Client: The target is Omega-protein from Bacillota: MGHRLVIAEKPSVAQSIAKVIGADKRQDGYLEGNGYLVSWCVGHLVELCEPQDYDLKYDKWKKEDLPILPDPFRYQVSAETKKQFQKLKELMEMDDVEELIEATDAGREGELIFRLVYQEAHCRKPFQRLWISSMEDNAIHEGFRNLKPSSAYDALYEAALCRERADWLVGINGASISAVGFRTCWMNWRI
The starting minibinder is: MLRIRVIYSRNGIILIEIEGEPTEEERREIVRQLRRRAREARRRGYRVIIRNYGRLIVIVIYDPNDPSDRYYGREILFVILPSELVDELLN

The two are predicted to dock like this:
Amino acid sequence: MGHRLVIAEKPSVAQSIAKVIGADKRQDGYLEGNGYLVSWCVGHLVELCEPQDYDLKYDKWKKEDLPILPDPFRYQVSAETKKQFQKLKELMEMDDVEELIEATDAGREGELIFRLVYQEAHCRKPFQRLWISSMEDNAIHEGFRNLKPSSAYDALYEAALCRERADWLVGINGASISAVGFRTCWMNWRI
Amino acid sequence: MLRIRVIYSRNGIILIEIEGEPTEEERREIVRQLRRRAREARRRGYRVIIRNYGRLIVIVIYDPNDPSDRYYGREILFVILPSELVDELLN
């Protein structure tokens, strides 16, 4: 019987989940019990590469260097969170770990956080999605009884990825940013 | 049903997100509008660069005879799509 690695979005969430599933024995960088290992991200561990990562000339890019349009986009582990990323990678690589449970917060950001770590770690083990909106004990129990296939959230991940890339491109290639509400004035787009 | 959100629009940079579950007709209409923008720009003598990052389409429109436009772009349109468009529909 192999172990299942649960990865939460942050330590406090990991502790809440671990308590409910009986996996609260403390270890170095994870919690353990009942066939589970429970560890955590600390928000985003993997981020888009900066312009200078593509070409050193972009370290202090100028107007004539624009537009900067990566092809393809590249990702890197954040220096500030490298230790936590490395711990997660080590846990993913343990022979005893047969599958993962994605337990980052339900939504676009949580999906992006987990999927980027999974890809950057080059993990090939299967994973399922714990999709819950409450940290109450009964919601966590029910979530584990009804784990979702990872493929059910592929479209959400792709949307999150596209938005992150778009925000990056706007930031790099734009002079300033203005927030715009959901009620839109793009009236000539009739679909 | 599709919903169009303008996330950013200033200084010739426009970022929109199209959400929902498109019908085949709605998918064709999205492509038609993107192509129309490109054709209008080309008709006025601008160059058009289209980058397809899957569900993110980037259209850069610039005046090839204006060095500042060539570097910055007169207009950059970013479109986040509800699903991938077929590549031939944007070429």
């Amino acid at each position: 019987m192999g172990h299942r690695l649960v990865i939460a979005e942050k330590p406090s969430v990991a502790q809440s989940i671990a308590k409910v599933i009986g996996a609260d024995k403390r270890q170095d960088g994870y919690l353990e019990g009942n066939g589970y290992l429970v560890s955590w991200c600390v928000g985003h561990l993997v981020e888009l590469c900066e312009p200078q990562d593509y070409d050193l000339k972009y370290d202090k890019w100028k107007k004539e260097d624009l537009p900067i349009l990566p092809d393809p986009f590249r990702y890197q582990v954040s220096a500030e969170t490298k230790k936590q990323f490395q711990k997660l990678k080590e846990l993913m690589e343990m022979d005893d770990v047969e599958e993962l449970i994605e337990a980052t917060d339900a939504g676009r950001e949580g999906e992006l956080i987990f999927r980027l770590v999974y890809q950057e770690a080059h993990c090939r083990k299967p994973f399922q999605r714990l999709w819950i909106s409450s940290m109450e004990d009964n919601a966590i129990h029910e979530g584990f009884r009804n784990l979702k296939p990872s493929s059910a959230y592929d479209a959400l991940y792709e949307a999150a990825l596209c938005r992150e890339r778009a925000d990056w491109l706007v930031g790099i290639n734009g002079a300033s940013i203005s927030a715009v509400g959901f009620r839109t004035c793009w009236m000539n787009w009739r679909i | 049903m599709l919903r169009i959100r303008v996330i950013y629009s200033r200084n010739g940079i426009i970022l929109i997100e199209i959400e929902g579950e498109p019908t085949e007709e709605e998918r064709r209409e999205i492509v038609r509008q993107l192509r129309r923008r490109a054709r209008e720009a080309r008709r006025r003598g601008y160059r058009v660069i289209i980058r397809n990052y899957g569900r993110l389409i980037v259209i850069v429109i610039y005046d090839p005879n204006d060095p500042s436009d060539r570097y910055y772009g007169r207009e950059i349109l970013f479109v986040i799509l509800p699903s991938e468009l077929v590549d031939e529909l944007l070429n």

Consultant: All structures and effects here are computed rather than measured, with each effect coming from a comparison of predicted interfaces.

Client: What does L15->N do in the binder's second strand?

Consultant: It is predicted to be deleterious. Leucine rests against target A166, whereas asparagine finds no steady partner. The binder shifts, losing Y8's contact with target V170. A polar amide probably suits this nonpolar patch poorly.

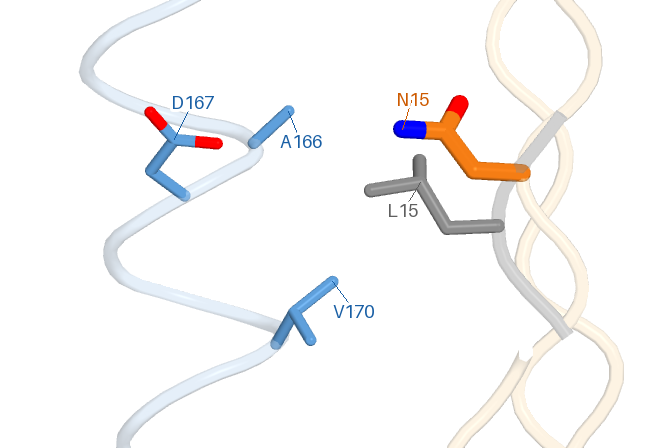
Binder L15->N near target A166, D167 and V170, with the old side chain gray, the new one orange and target residues blue. Each close-up shows one of several predicted models, with close polar atoms joined by dashes; some don't hold up in repeat predictions, and the text doesn't count them.

Client: And E29->Y + L56->Y?

Consultant: The predicted effect is strongly negative. Binder E29, in the first helix, touched target I191, and L56, in the fourth strand, met target R165 and A166. The variant has no reliable placement. A bulky ring might crowd the site, but neither substitution is isolated.

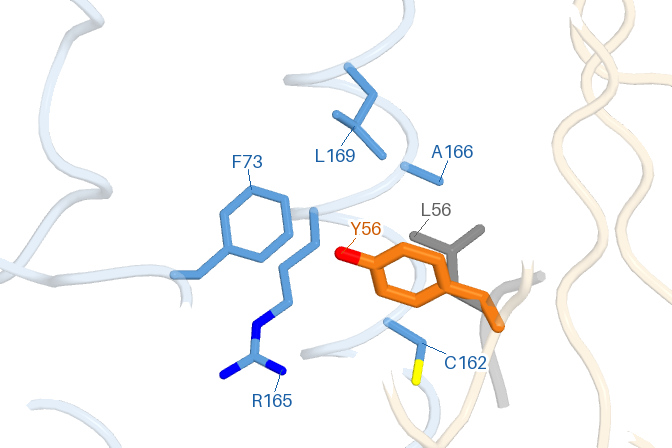
Binder L56->Y with target F73, C162, R165, A166 and L169.

Client: What about E17->Y in the second strand?

Consultant: That is predicted to be harmful. The glutamate formed a salt bridge with target R108. Tyrosine leans on target R163 instead, and the binder moves. Negative charge may help beside these arginines.

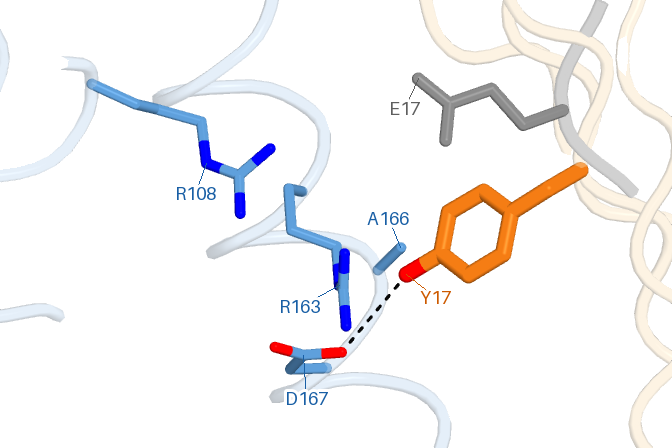
Binder E17->Y among target R108, R163, A166 and D167.

Client: How does N11->G + E17->Q fare?

Consultant: Its predicted effect is negative, and the model cannot dock it confidently. Binder N11, in a loop, had no steady contact, while glutamine removes the charge that paired with target R108. Lost charge or a looser loop could be responsible.

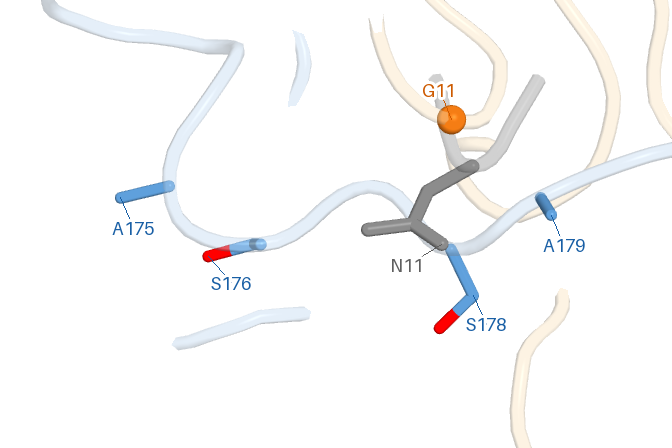
Binder N11->G near target A175, S176, S178 and A179.

Client: What happens with L2->I + I30->T?

Consultant: The pair is predicted to be neutral. Isoleucine keeps the first strand's contact with target I191. In the first helix, T30 settles against that same residue, which I30 only grazed. The working design remains the starting sequence.

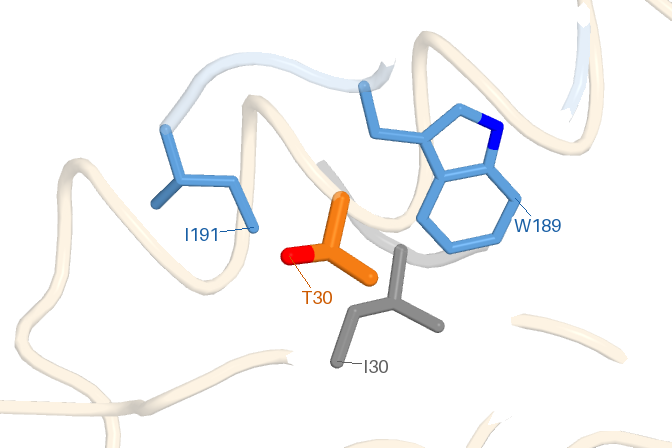
Binder I30->T beside target W189 and I191.

Client: And the loop substitution G73->N?

Consultant: It is predicted to be beneficial and enters the working design. Glycine had no steady contact; asparagine brushes target V180 and G181, and binder L77 gains contact with target W186. So light a touch suggests an indirect benefit, perhaps through the loop's shape.

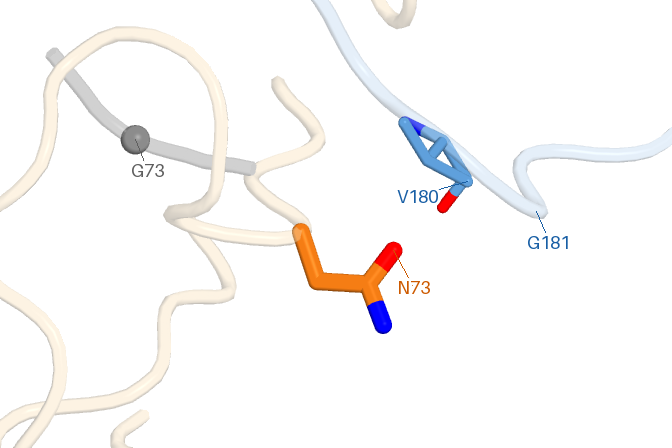
Binder G73->N near target V180 and G181, with the old binder overlaid on the new pose.

Client: What does L15->N do in this background?

Consultant: Here it is predicted to be severely deleterious. Leucine now touches both A166 and V170 of the target, and with asparagine no dependable pose emerges. Both backgrounds point to a need for a hydrophobic side chain.

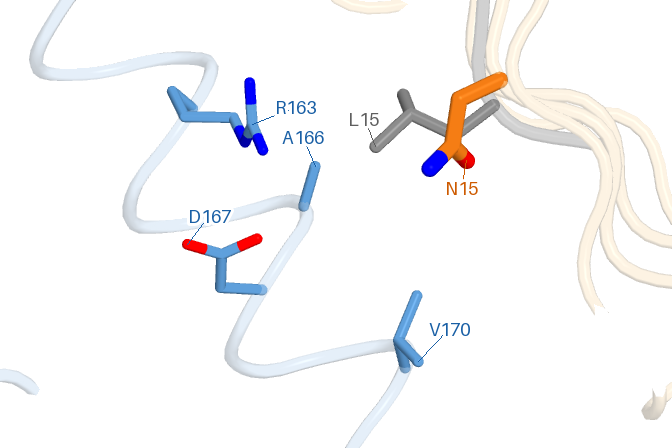
Binder L15->N with target R163, A166, D167 and V170.

Client: What about G12->M, in a loop?

Consultant: The predicted effect is negative. Glycine skimmed target A179 and F182, but methionine holds no lasting contact. The binder shifts, separating its L77 from target W186. This turn may need glycine's small size or flexibility.

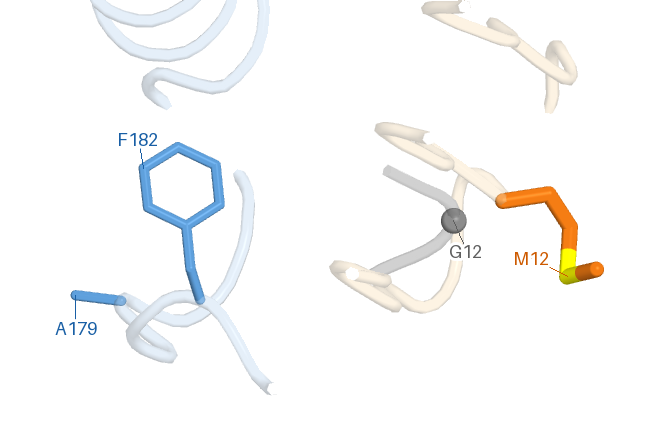
Binder G12->M near target A179 and F182.

Client: How about I7->L + V58->A + R74->M?

Consultant: Together they are predicted to be helpful, and all join the working design. First-strand L7 keeps the contact with target R163. Fourth-strand A58 still grazes target L69 but no longer L169. Loop residue 74 moves from target I177 to P67, a plausible nonpolar partner for methionine. Binder V60 also reaches that proline, while binder E17 and E19 lose their salt bridges to target R108. No substitution can be credited alone.

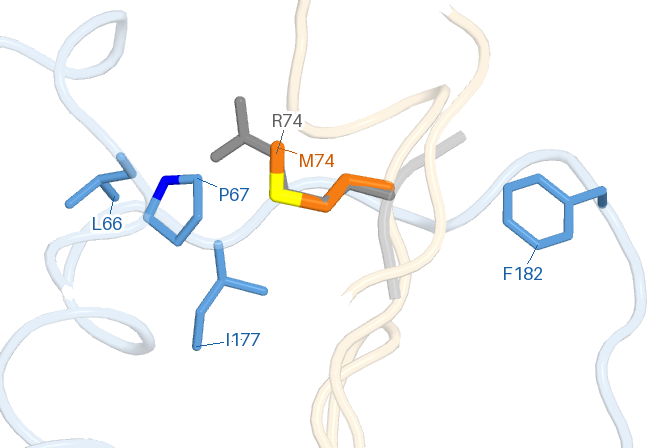
Binder R74->M with target L66, P67, I177 and F182.

Client: And I4->M + V6->I in the first strand?

Consultant: These are predicted to be harmless, without a gain, so neither is kept. M4 retains target W189 but loses I191, and I6 meets target M187 as valine did. Hydrophobic swaps seem tolerated here.

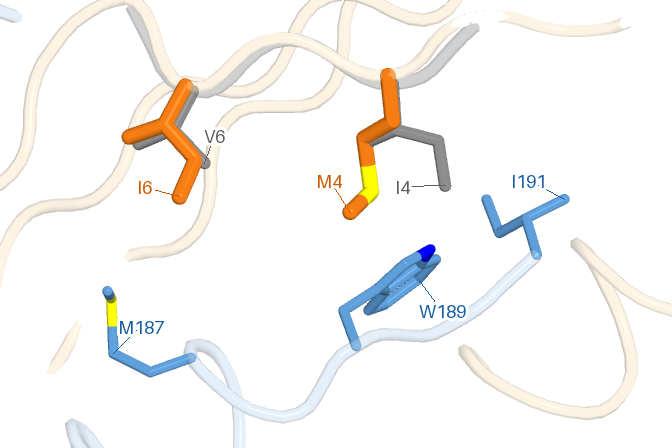
Binder I4->M + V6->I beside target M187, W189 and I191.

Client: What does L2->K + L34->R do?

Consultant: It is predicted to be deleterious. Lysine gives up leucine's contact with target I191. In the first helix, R34 touches target W186 as well as leucine's partner W189, but the binder shifts and its I80 leaves target R163. Charge may suit this hydrophobic stretch poorly, though either substitution could be the cause.

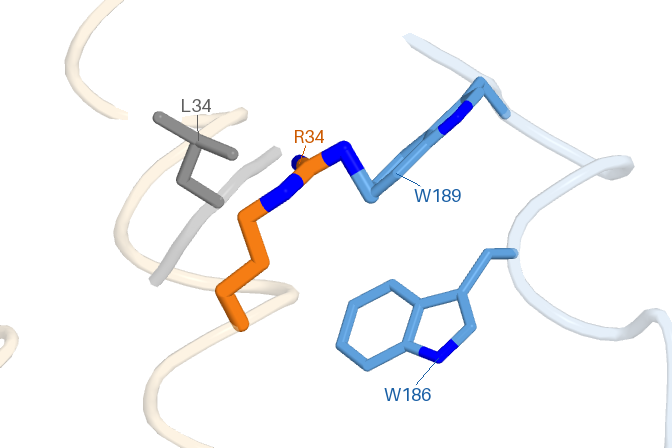
Binder L34->R beside target W186 and W189.

Client: And L2->V + S83->R?

Consultant: The predicted effect is positive, and the working design takes both. Valine also loses target I191, suggesting that this contact from position 2 is dispensable. In the third helix, serine had no steady partner, whereas R83 forms a salt bridge with target E158. That pairing is a plausible source of the gain, but is not tested alone.

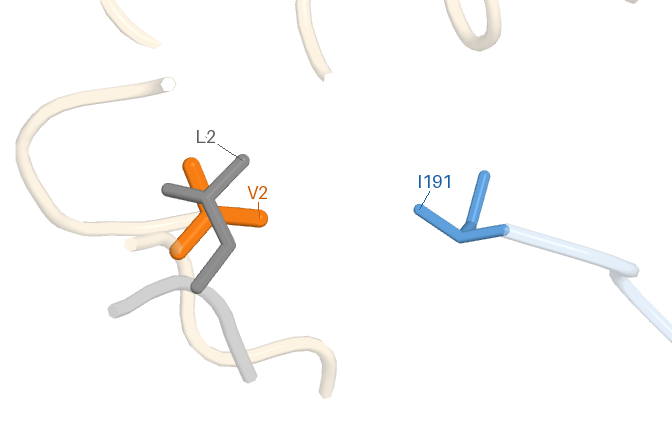
Binder L2->V near target I191.

Client: What about R70->N + E75->D + I80->E?

Consultant: The combination is predicted to be harmful. Position 70, in the second helix, switches its hydrogen bond from the backbone of target L66 to that of K63. In the fifth strand, D75 trades target C185 for a salt bridge with R183 and a hydrogen bond to W186, while E80 loses isoleucine's contact with target C162. The binder shifts, and the new polar bonds apparently fail to offset the losses.

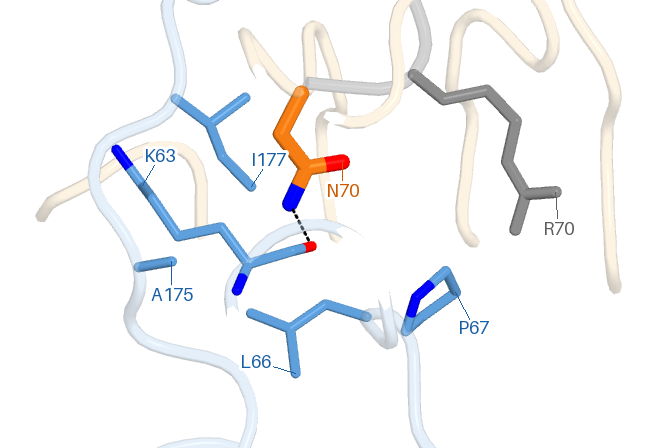
Binder R70->N with target K63, L66, P67, A175 and I177.

Client: How does Y53->L in the third strand fare?

Consultant: Its predicted effect is strongly negative. Tyrosine hydrogen-bonds to the backbone of target P70 and nestles against P70, F73 and L169. Leucine, lacking both ring and hydroxyl, touches target L69 and D71 instead. Salt bridges gained elsewhere, with target R108 and E158, do not rescue it.

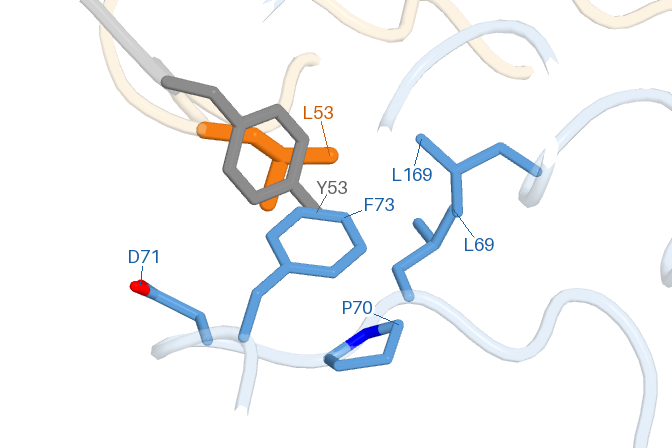
Binder Y53->L among target L69, P70, D71, F73 and L169.

Client: And F78->L in the fifth strand?

Consultant: It is predicted to be highly deleterious. Phenylalanine lies against target L169 and V170, and with leucine the binder's placement becomes uncertain. Hydrophobicity alone seems insufficient; the broad ring probably fills this surface better.

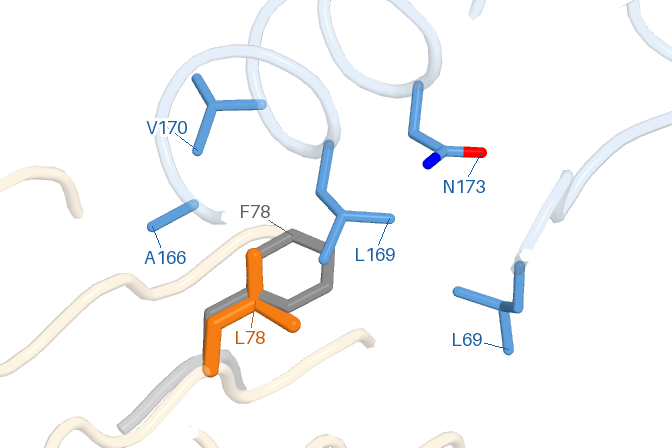
Binder F78->L with target L69, A166, L169, V170 and N173, the two designs superimposed.

Client: Which design is best overall?

Consultant: The one carrying L2->V + I7->L + V58->A + G73->N + R74->M + S83->R. It is predicted to be far better than the start, with a confidently modelled interface. Its sequence is: MVRIRVLYSRNGIILIEIEGEPTEEERREIVRQLRRRAREARRRGYRVIIRNYGRLIAIVIYDPNDPSDRYYNMEILFVILPRELVDELLN

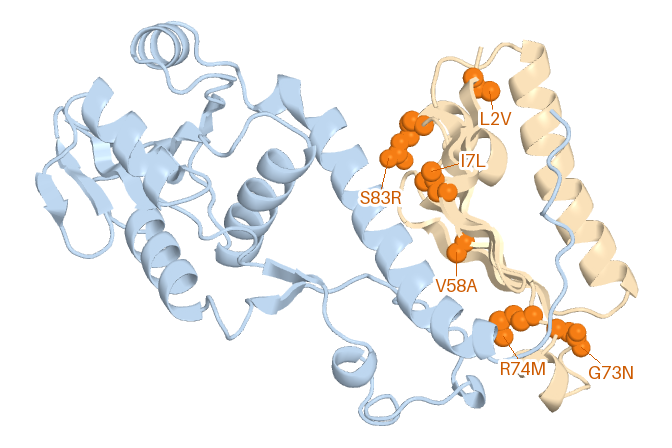
The whole final complex, with the target pale blue, the binder pale orange and side chains that differ from the start as orange spheres.

Client: What does this target want from a binder?

Consultant: The predictions favor nonpolar cover for the target helix bearing A166, L169 and V170, supplied by binder L15 and an aromatic F78. Alongside, they favor binder Y53, with a ring against target F73 and a hydrogen bond to the P70 backbone. Target W186, W189 and I191 form another patch, met by hydrophobic binder residues such as I4, I14, I16, L34 and L77.

Around these, the predictions favor asparagine at binder 73 and glycine at 12. Binder M74 near target P67 and R83 opposite target E158 also look useful, though each arrives with other substitutions. Avoid a polar residue at binder 15, tyrosine at 17, or leucine at 53 or 78, and be wary of charge at 34 or 80. Extra salt bridges are not expected to make up for losing the close fit at the center.